Tuning a minibinder against a thiamine-binding domain protein

An arginine on a beta strand stood out in the binding site of this thiamine-binding protein domain-containing protein. It was the lone charged side chain on a surface made largely of hydrophobic residues, serines and glycines. Facing it was a helical minibinder of 94 residues.

Target sequence: MKVMIDLCVIPLGVGVSVSDYVTACQRVLEDAGLEHQMHAYGTNIEGDWDEVMAAVKRCHEVVHEMGAPRISSSMRLGTRTDREQSMDDKIQSVTAKLAAD

Starting binder: GPEAERVFAELERLYDEAERIFIRLDDAYFAGDVARAAELARRAKAKRRELQRAYEEGQRIVREGPDAENEDLLLGMLRLLHMANELVAETEAQ

Co-folded model of the target and the binder:
């Protein structure tokens, strides 16, 4: 089943400088071959449910291995079965939905 | 410059203070301790406003004189502000 998520992984207890942790998570997504697009608060990720969730878990493992004792993450996810959708189409759809709300 | 150093040192202090509050809120939220979560959410909301102002001042300084280290600190602040926004919204939705 295909999933689209907006993931923000926030390492805690490591001070304000988080770019190394963000970079490590991007590498996990690239190594997994997942469609992803970084934005100011996190990353939009698209792919097979099991592959995406395994990559999300791996991001947390890597951040802990780098020394973060605690992580707070937020994730908004969606699935659909009425048509195929790309990340570009989803970004446009979310923008239209936020404008309607 | 000396102004940038003062602003970003204050930003780091605010980050540390805010992180401690947000961790305690996160703990109370997931423990289901409604009264403690509500109290911590009020403190978190006040601290979020301080963080937002410090973040905006830091943005002004980086815009006028880009610096990779200071940009990295702003990234950390932005992500912590995002956490605060989510935690406060979830708590207030009750």
């Amino acid at each position: 089943m295909k999933v689209m998520i907006d993931l923000c992984v926030i390492p805690l207890g490591v001070g304000v400088s988080v770019s190394d942790y963000v970079t490590a998570c991007q590498r996990v997504l690239e190594d997994a071959g997942l469609e992803h697009q970084m934005h100011a608060y996190g990353t939009n990720i698209e792919g097979d449910w099991d592959e995406v969730m395994a990559a999300v878990k791996r991001c947390h493992e890597v951040v802990h291995e780098m020394g973060a004792p605690r992580i707070s993450s937020s994730m908004r996810l969606g699935t659909r079965t009425d048509r195929e959708q790309s990340m570009d189409d989803k970004i446009q759809s979310v923008t239209a939905k936020l404008a309607a709300d | 410059g000396p102004e940038a150093e003062r602003v970003f040192a204050e930003l780091e202090r605010l980050y540390d203070e805010a992180e401690r509050i947000f961790i305690r809120l996160d703990d109370a939220y997931f423990a289901g301790d409604v009264a403690r979560a509500a109290e911590l959410a009020r403190r978190a909301k006040a601290k979020r406003r301080e963080l937002q102002r410090a973040y905006e001042e830091g943005q002004r300084i980086v815009r006028e004189g880009p610096d990779a280290e200071n940009e990295d600190l702003l990234l950390g602040m932005l992500r912590l502000l995002h956490m605060a926004n989510e935690l406060v919204a979830e708590t207030e939705a009750q």

The binder's first helix ran from the target's loop around Val16, past Leu12, to that arginine, Arg70. Its third helix covered the target's Ser19, Ile10 and Tyr41. Each variant below was made from the best design so far, called the reference, and compared with it. All structures were predicted by computer, and the outcomes were calculated from their interfaces rather than measured.

With Arg79Leu introduced, the binder's predicted affinity for the target rose. The arginine, on the third helix, had hydrogen bonded to the backbone of the target's Val9 and rested against Val22. Leucine settled against the target's Ile10 and Tyr41 instead, suggesting that this greasy patch suited a hydrocarbon better than a charge. The variant became the reference.

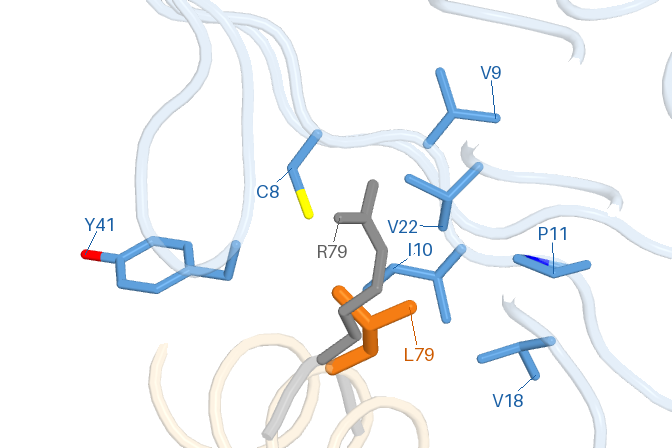
Arg79Leu, with the old side chain in gray, the new one in orange and target residues, including Val9, Ile10, Val22 and Tyr41, in blue. Here and below, any dashes link polar atoms that lie close in one sampled model; the text follows the consensus of the predictions, so the two can differ.

With Asp26Asn in place, predicted binding fell sharply. The aspartate, on the first helix, had formed a salt bridge with the target's Arg70. Asparagine has nearly the same shape but no charge, so losing that pairing was the likely cause, although the variant could not be placed reliably on the target. Aspartate stayed.

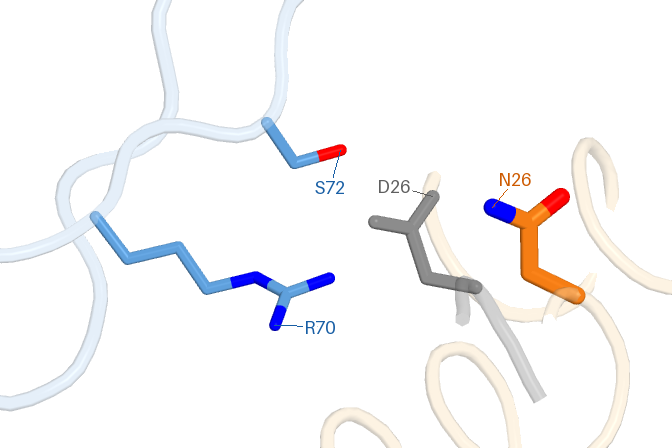
Asp26Asn, overlaid on the reference pose beside the target's Arg70 and Ser72.

After Leu75Met + His82Ser, the binder was expected to bind more loosely. Both sat on the third helix, where methionine met the same target residues as leucine: Val18, Ser19 and Val22. Histidine had leaned on the target's Cys8 and Tyr41 and hydrogen bonded to Ser74, whereas the small serine only grazed Cys8 and Tyr41. The missing ring was the likelier culprit, but neither mutation was tested alone, and neither was kept.

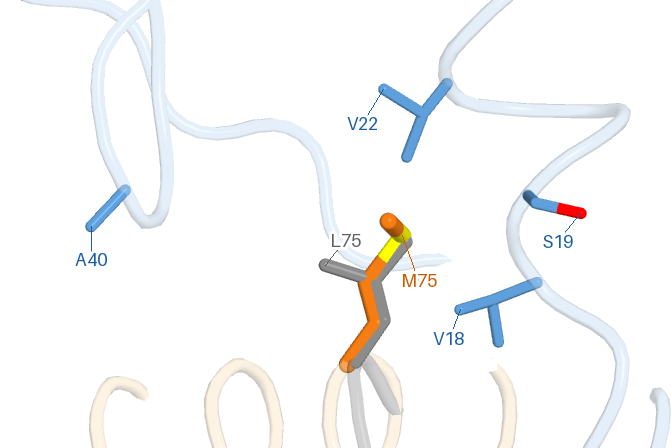
Leu75Met among the target's Val18, Ser19, Val22 and Ala40.

Introducing Glu19Gln + Asp26Leu lowered the computed affinity a great deal. On the first helix, glutamine preserved the glutamate's hydrogen bond to the backbone of the target's Gly13 but lost its packing against Leu12. Leucine at position 26 gave up the salt bridge and hardly reached the target's Leu12, Arg70 and Ser72. Removing two acids near a positive residue was plausibly costly, and the reference stood.

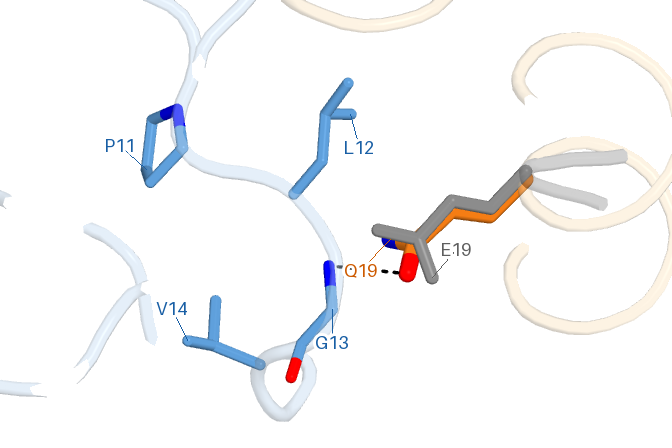
Glu19Gln next to the target's Pro11, Leu12, Gly13 and Val14.

With Leu73Lys + Leu78Arg in place, modelled binding rose. Lysine lay against the target's Val16, as leucine had. Further along the third helix, arginine maintained the packing on the target's Ala40 and Tyr41 and added a hydrogen bond to the Ala40 backbone. Both side chains have long carbon stems that can pack while their tips reach water or a polar partner, which may explain the gain. Elsewhere, the binder's Asp72 and His82 lost hydrogen bonds to the target's Ser17 and Ser74, respectively, and its Met83 left the target's Leu12. Both mutations were carried forward.

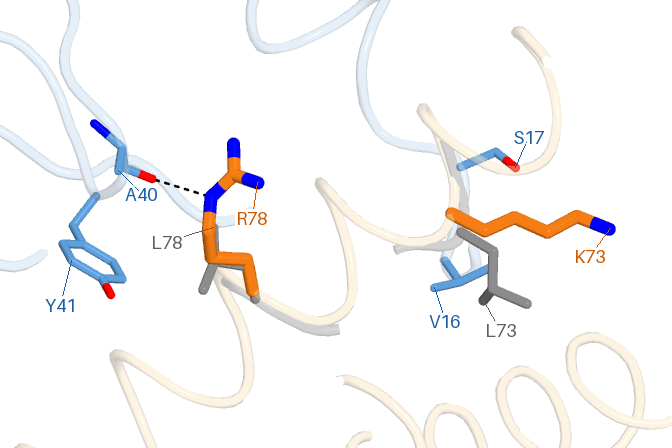
Leu73Lys + Leu78Arg with the target's Val16, Ser17, Ala40 and Tyr41.

After Asp72His, the binder was predicted to hold on less tightly. Near the start of the third helix, aspartate had hydrogen bonded to the backbone of the target's Val18 and Ser19 and to the Ser19 side chain. Histidine merely rested against Ser19, and the binder's Leu75 lost touch with the target's Val18. A compact carboxylate can accept several hydrogen bonds at once, which the ring apparently could not match. The mutation was dropped.

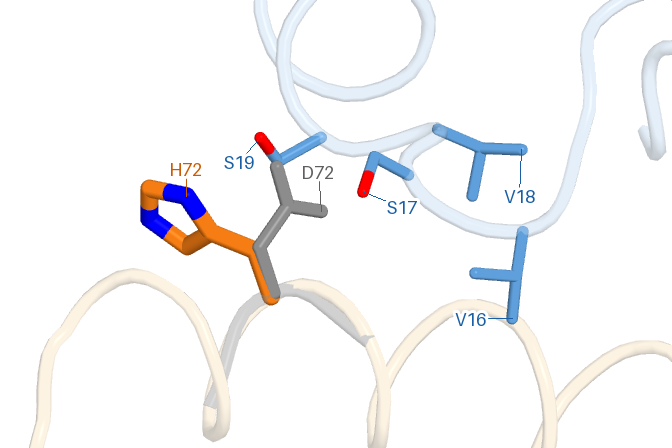
Asp72His beside the target's Val16, Ser17, Val18 and Ser19.

With Asp26Glu introduced, predicted affinity rose by a wide margin. Glutamate retained the salt bridge to the target's Arg70 and also hydrogen bonded to Ser72, while the binder's Met83 gained packing against the target's Leu12 and Ser72. One extra methylene seemed to let the acid reach both partners. This became the new reference.

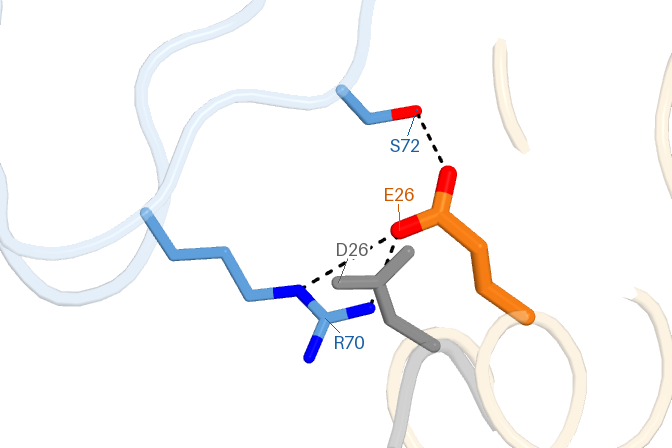
Asp26Glu with the target's Arg70 and Ser72.

With Glu19Tyr + Lys73Trp in place, computed binding dropped steeply. Glutamate had touched the target's Leu12 and bonded to the Gly13 backbone, and lysine had lain against Val16. Two bulky aromatics may have crowded this stretch of the target, but no trustworthy arrangement of the complex emerged to show it. Both were discarded.

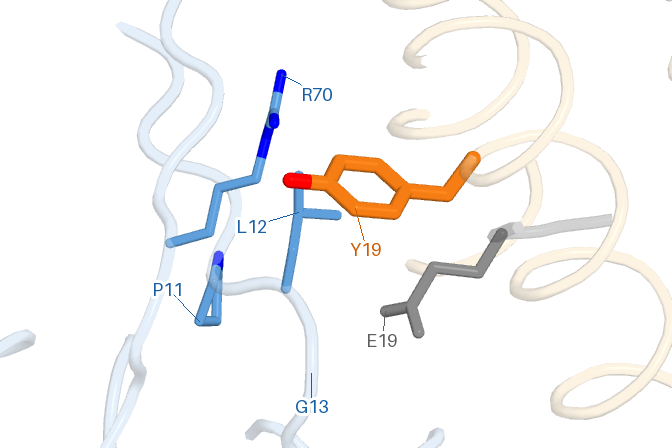
Glu19Tyr, overlaid on the reference pose near the target's Pro11, Leu12, Gly13 and Arg70.

After Glu26Arg + Asp27His, a looser grip was predicted. The new arginine still hydrogen bonded to the target's Ser72 and packed against it, but histidine found no lasting partner, and the salt bridges from both positions to the target's Arg70 vanished. The binder's Leu79 regained contact with the target's Tyr41, which was apparently too little to offset facing Arg70 with a like charge in place of two acids. The acids stayed.

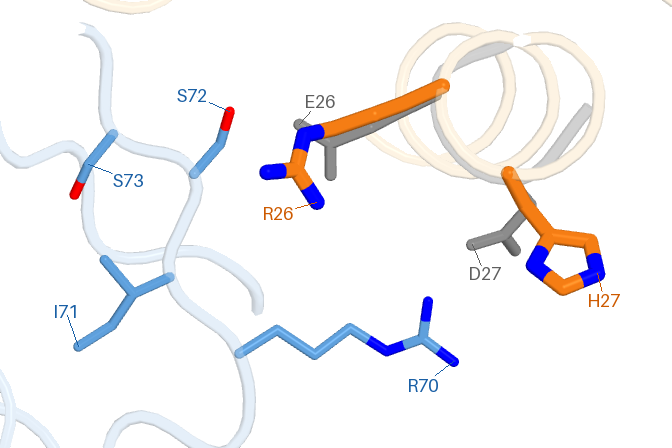
Glu26Arg + Asp27His opposite the target's Arg70, Ile71, Ser72 and Ser73.

Introducing Arg48Leu + Met77Ala raised the modelled affinity. Position 48, on the second helix, had no persistent contact with the target before or after. On the third helix, methionine had pressed on the target's Val16, which alanine only brushed. Other contacts shifted: the binder's Phe22 now met the target's Leu12 and Ser72 in place of Met83, Leu79 gained the target's Tyr41, and His82 lost the target's Cys8. The helices may have reseated a little, but contacts at the mutated positions did not explain the gain. Both mutations entered the reference.

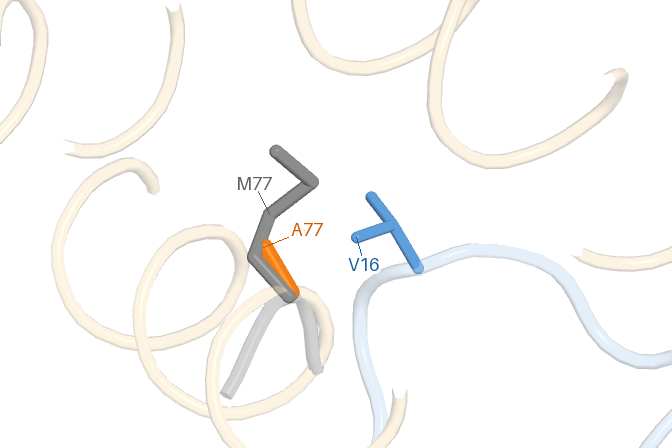
Met77Ala beside the target's Val16.

With Leu80Ile in place, predicted binding stayed about level. Leucine at this third-helix position had only skimmed the target's Ile10, and isoleucine made similarly faint contact with Ile10 and Leu12. Swapping isomers probably mattered little with so little surface involved, and leucine was retained.

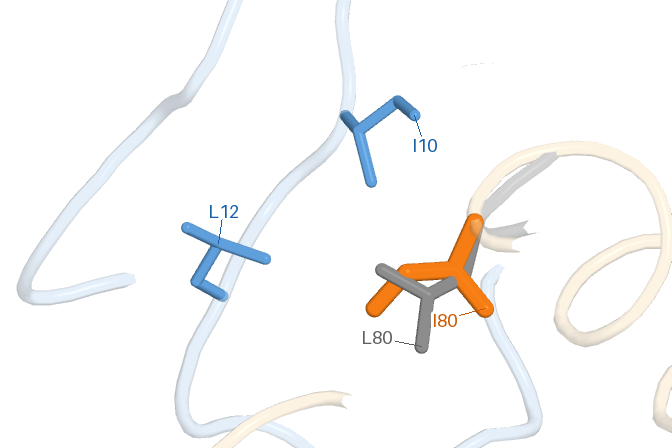
Leu80Ile near the target's Ile10 and Leu12.

After Glu19Gly + Arg78Met, the binder was expected to bind more weakly. Glycine lost the glutamate's contacts with the target's Leu12 and Gly13, and it also tends to destabilize helices. Methionine still lay against the target's Tyr41 but could not replace the arginine's hydrogen bond to the Ala40 backbone. Either loss could have contributed, and the pair was set aside.

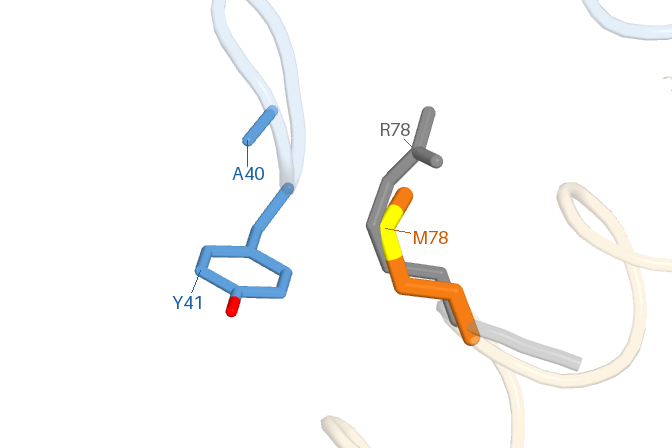
Arg78Met with the target's Ala40 and Tyr41.

With Ile23Met introduced, computed affinity held roughly steady. Both side chains, on the first helix, packed against the target's Leu12 and Arg70. The variant added a backbone hydrogen bond with Arg70 to no clear benefit, so either hydrophobic residue seemed adequate. The reference kept isoleucine.

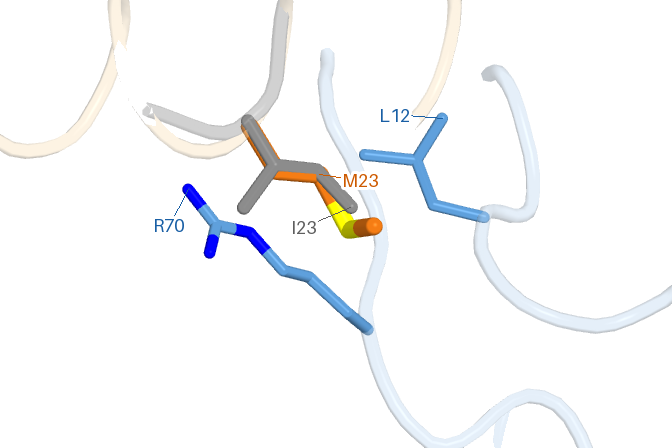
Ile23Met beside the target's Leu12 and Arg70.

With Arg78Trp in place, modelled binding fell. Tryptophan reproduced both the hydrogen bond to the target's Ala40 backbone and the packing on Tyr41, so its own contacts did not account for the decline. Its binder neighbor Leu79 lost contact with Tyr41, however, hinting that the rigid ring disturbed the local fit. Arginine remained.

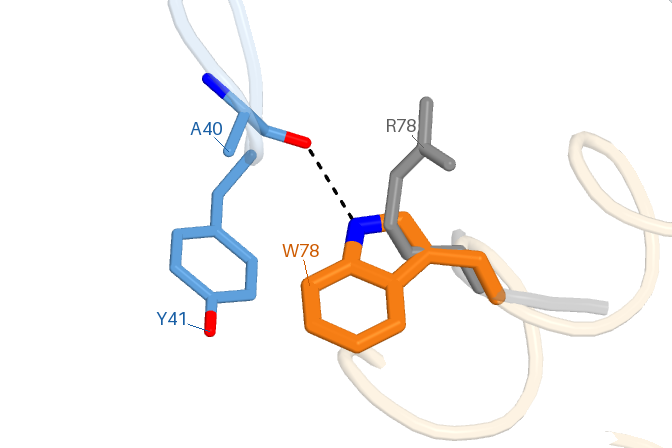
Arg78Trp next to the target's Ala40 and Tyr41.

After Phe22Tyr + Gly76Leu, the binder was predicted to bind far more loosely. On the first helix, tyrosine kept the ring against the target's Leu12 and Ser72 and added a hydrogen bond to Ser72. On the third, glycine had scarcely met the target's Val16 and Val18, while leucine pressed on Val18. Meanwhile, the binder's Tyr15 came away from the target's Gly15, and its Leu75 from the target's Ser19. Leucine may have wedged the surfaces apart, though a cost from tyrosine could not be excluded. Neither was adopted.

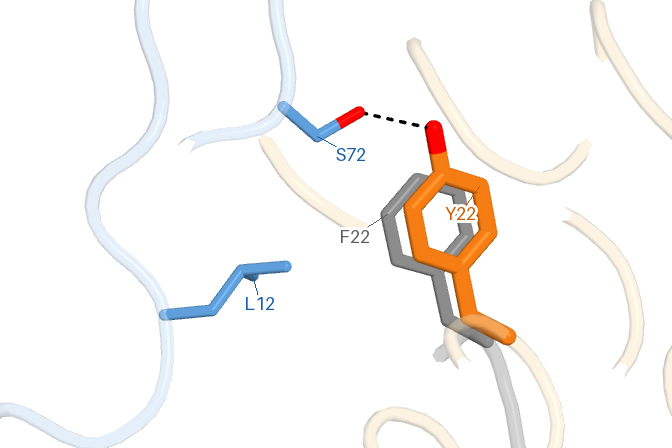
Phe22Tyr with the target's Leu12 and Ser72.

Introducing Glu19Gln + Lys73Leu cut the predicted affinity severely. Glutamine kept the contacts with the target's Leu12 and Gly13, leucine still touched the target's Val16, and the binder's Asp72 even recovered its hydrogen bond to the target's Ser17. The contacts therefore left the result unexplained, although removing two charges may have played a part. The reference was unchanged.

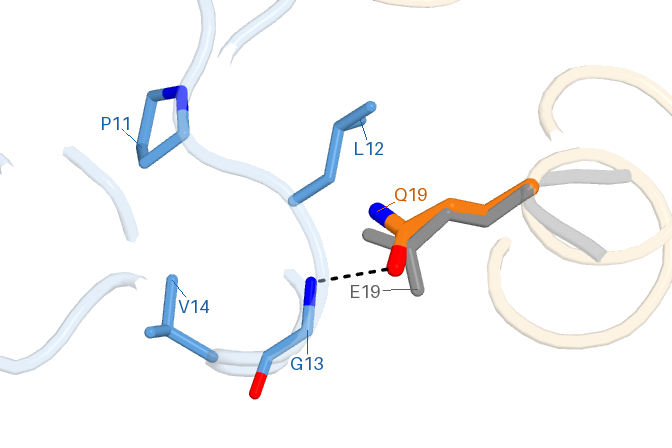
Glu19Gln alongside the target's Pro11, Leu12, Gly13 and Val14.

The best design overall carried Asp26Glu + Arg48Leu + Leu73Lys + Met77Ala + Leu78Arg + Arg79Leu. It was predicted to bind far better than the start, and its interface was modelled with confidence.

Final binder: GPEAERVFAELERLYDEAERIFIRLEDAYFAGDVARAAELARRAKAKLRELQRAYEEGQRIVREGPDAENEDKLLGARLLLHMANELVAETEAQ

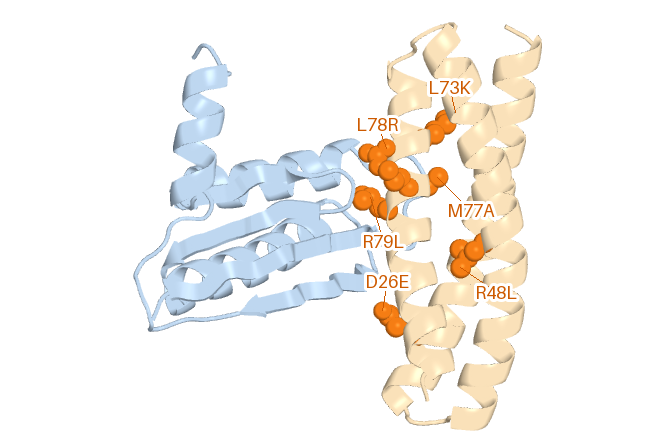
The whole final complex, with the target in pale blue, the binder in pale orange and side chains that differ from the start as orange spheres.

The predictions favored, above all, a binder that met the target's Arg70 with acid. Glutamate did best at binder position 26, where it also reached the target's Ser72, with the binder's Asp27 alongside. They also favored polar groups that engaged the target's backbone: aspartate at 72 for Val18 and Ser19, arginine at 78 for Ala40, and glutamate at 19 for Gly13. Every variant that replaced Glu19 fared worse, though each carried a second mutation.

Between these polar anchors, the preferred surface was mostly hydrophobic. Leucine at 79 suited the target's Ile10 and Tyr41, flanked by the binder's Leu75, His82 and Met83, while its Phe22 and Ile23 covered the target's Leu12. Positions 23 and 80 tolerated conservative swaps, and the binder's Leu48, Lys73 and Ala77 were supported only as parts of pairs. The models argued against a neutral or positive residue at 26, histidine at 72, tryptophan at 78 and arginine at 79. More tentatively, they disfavored shrinking His82 or filling the space beside Gly76 with a bulky side chain.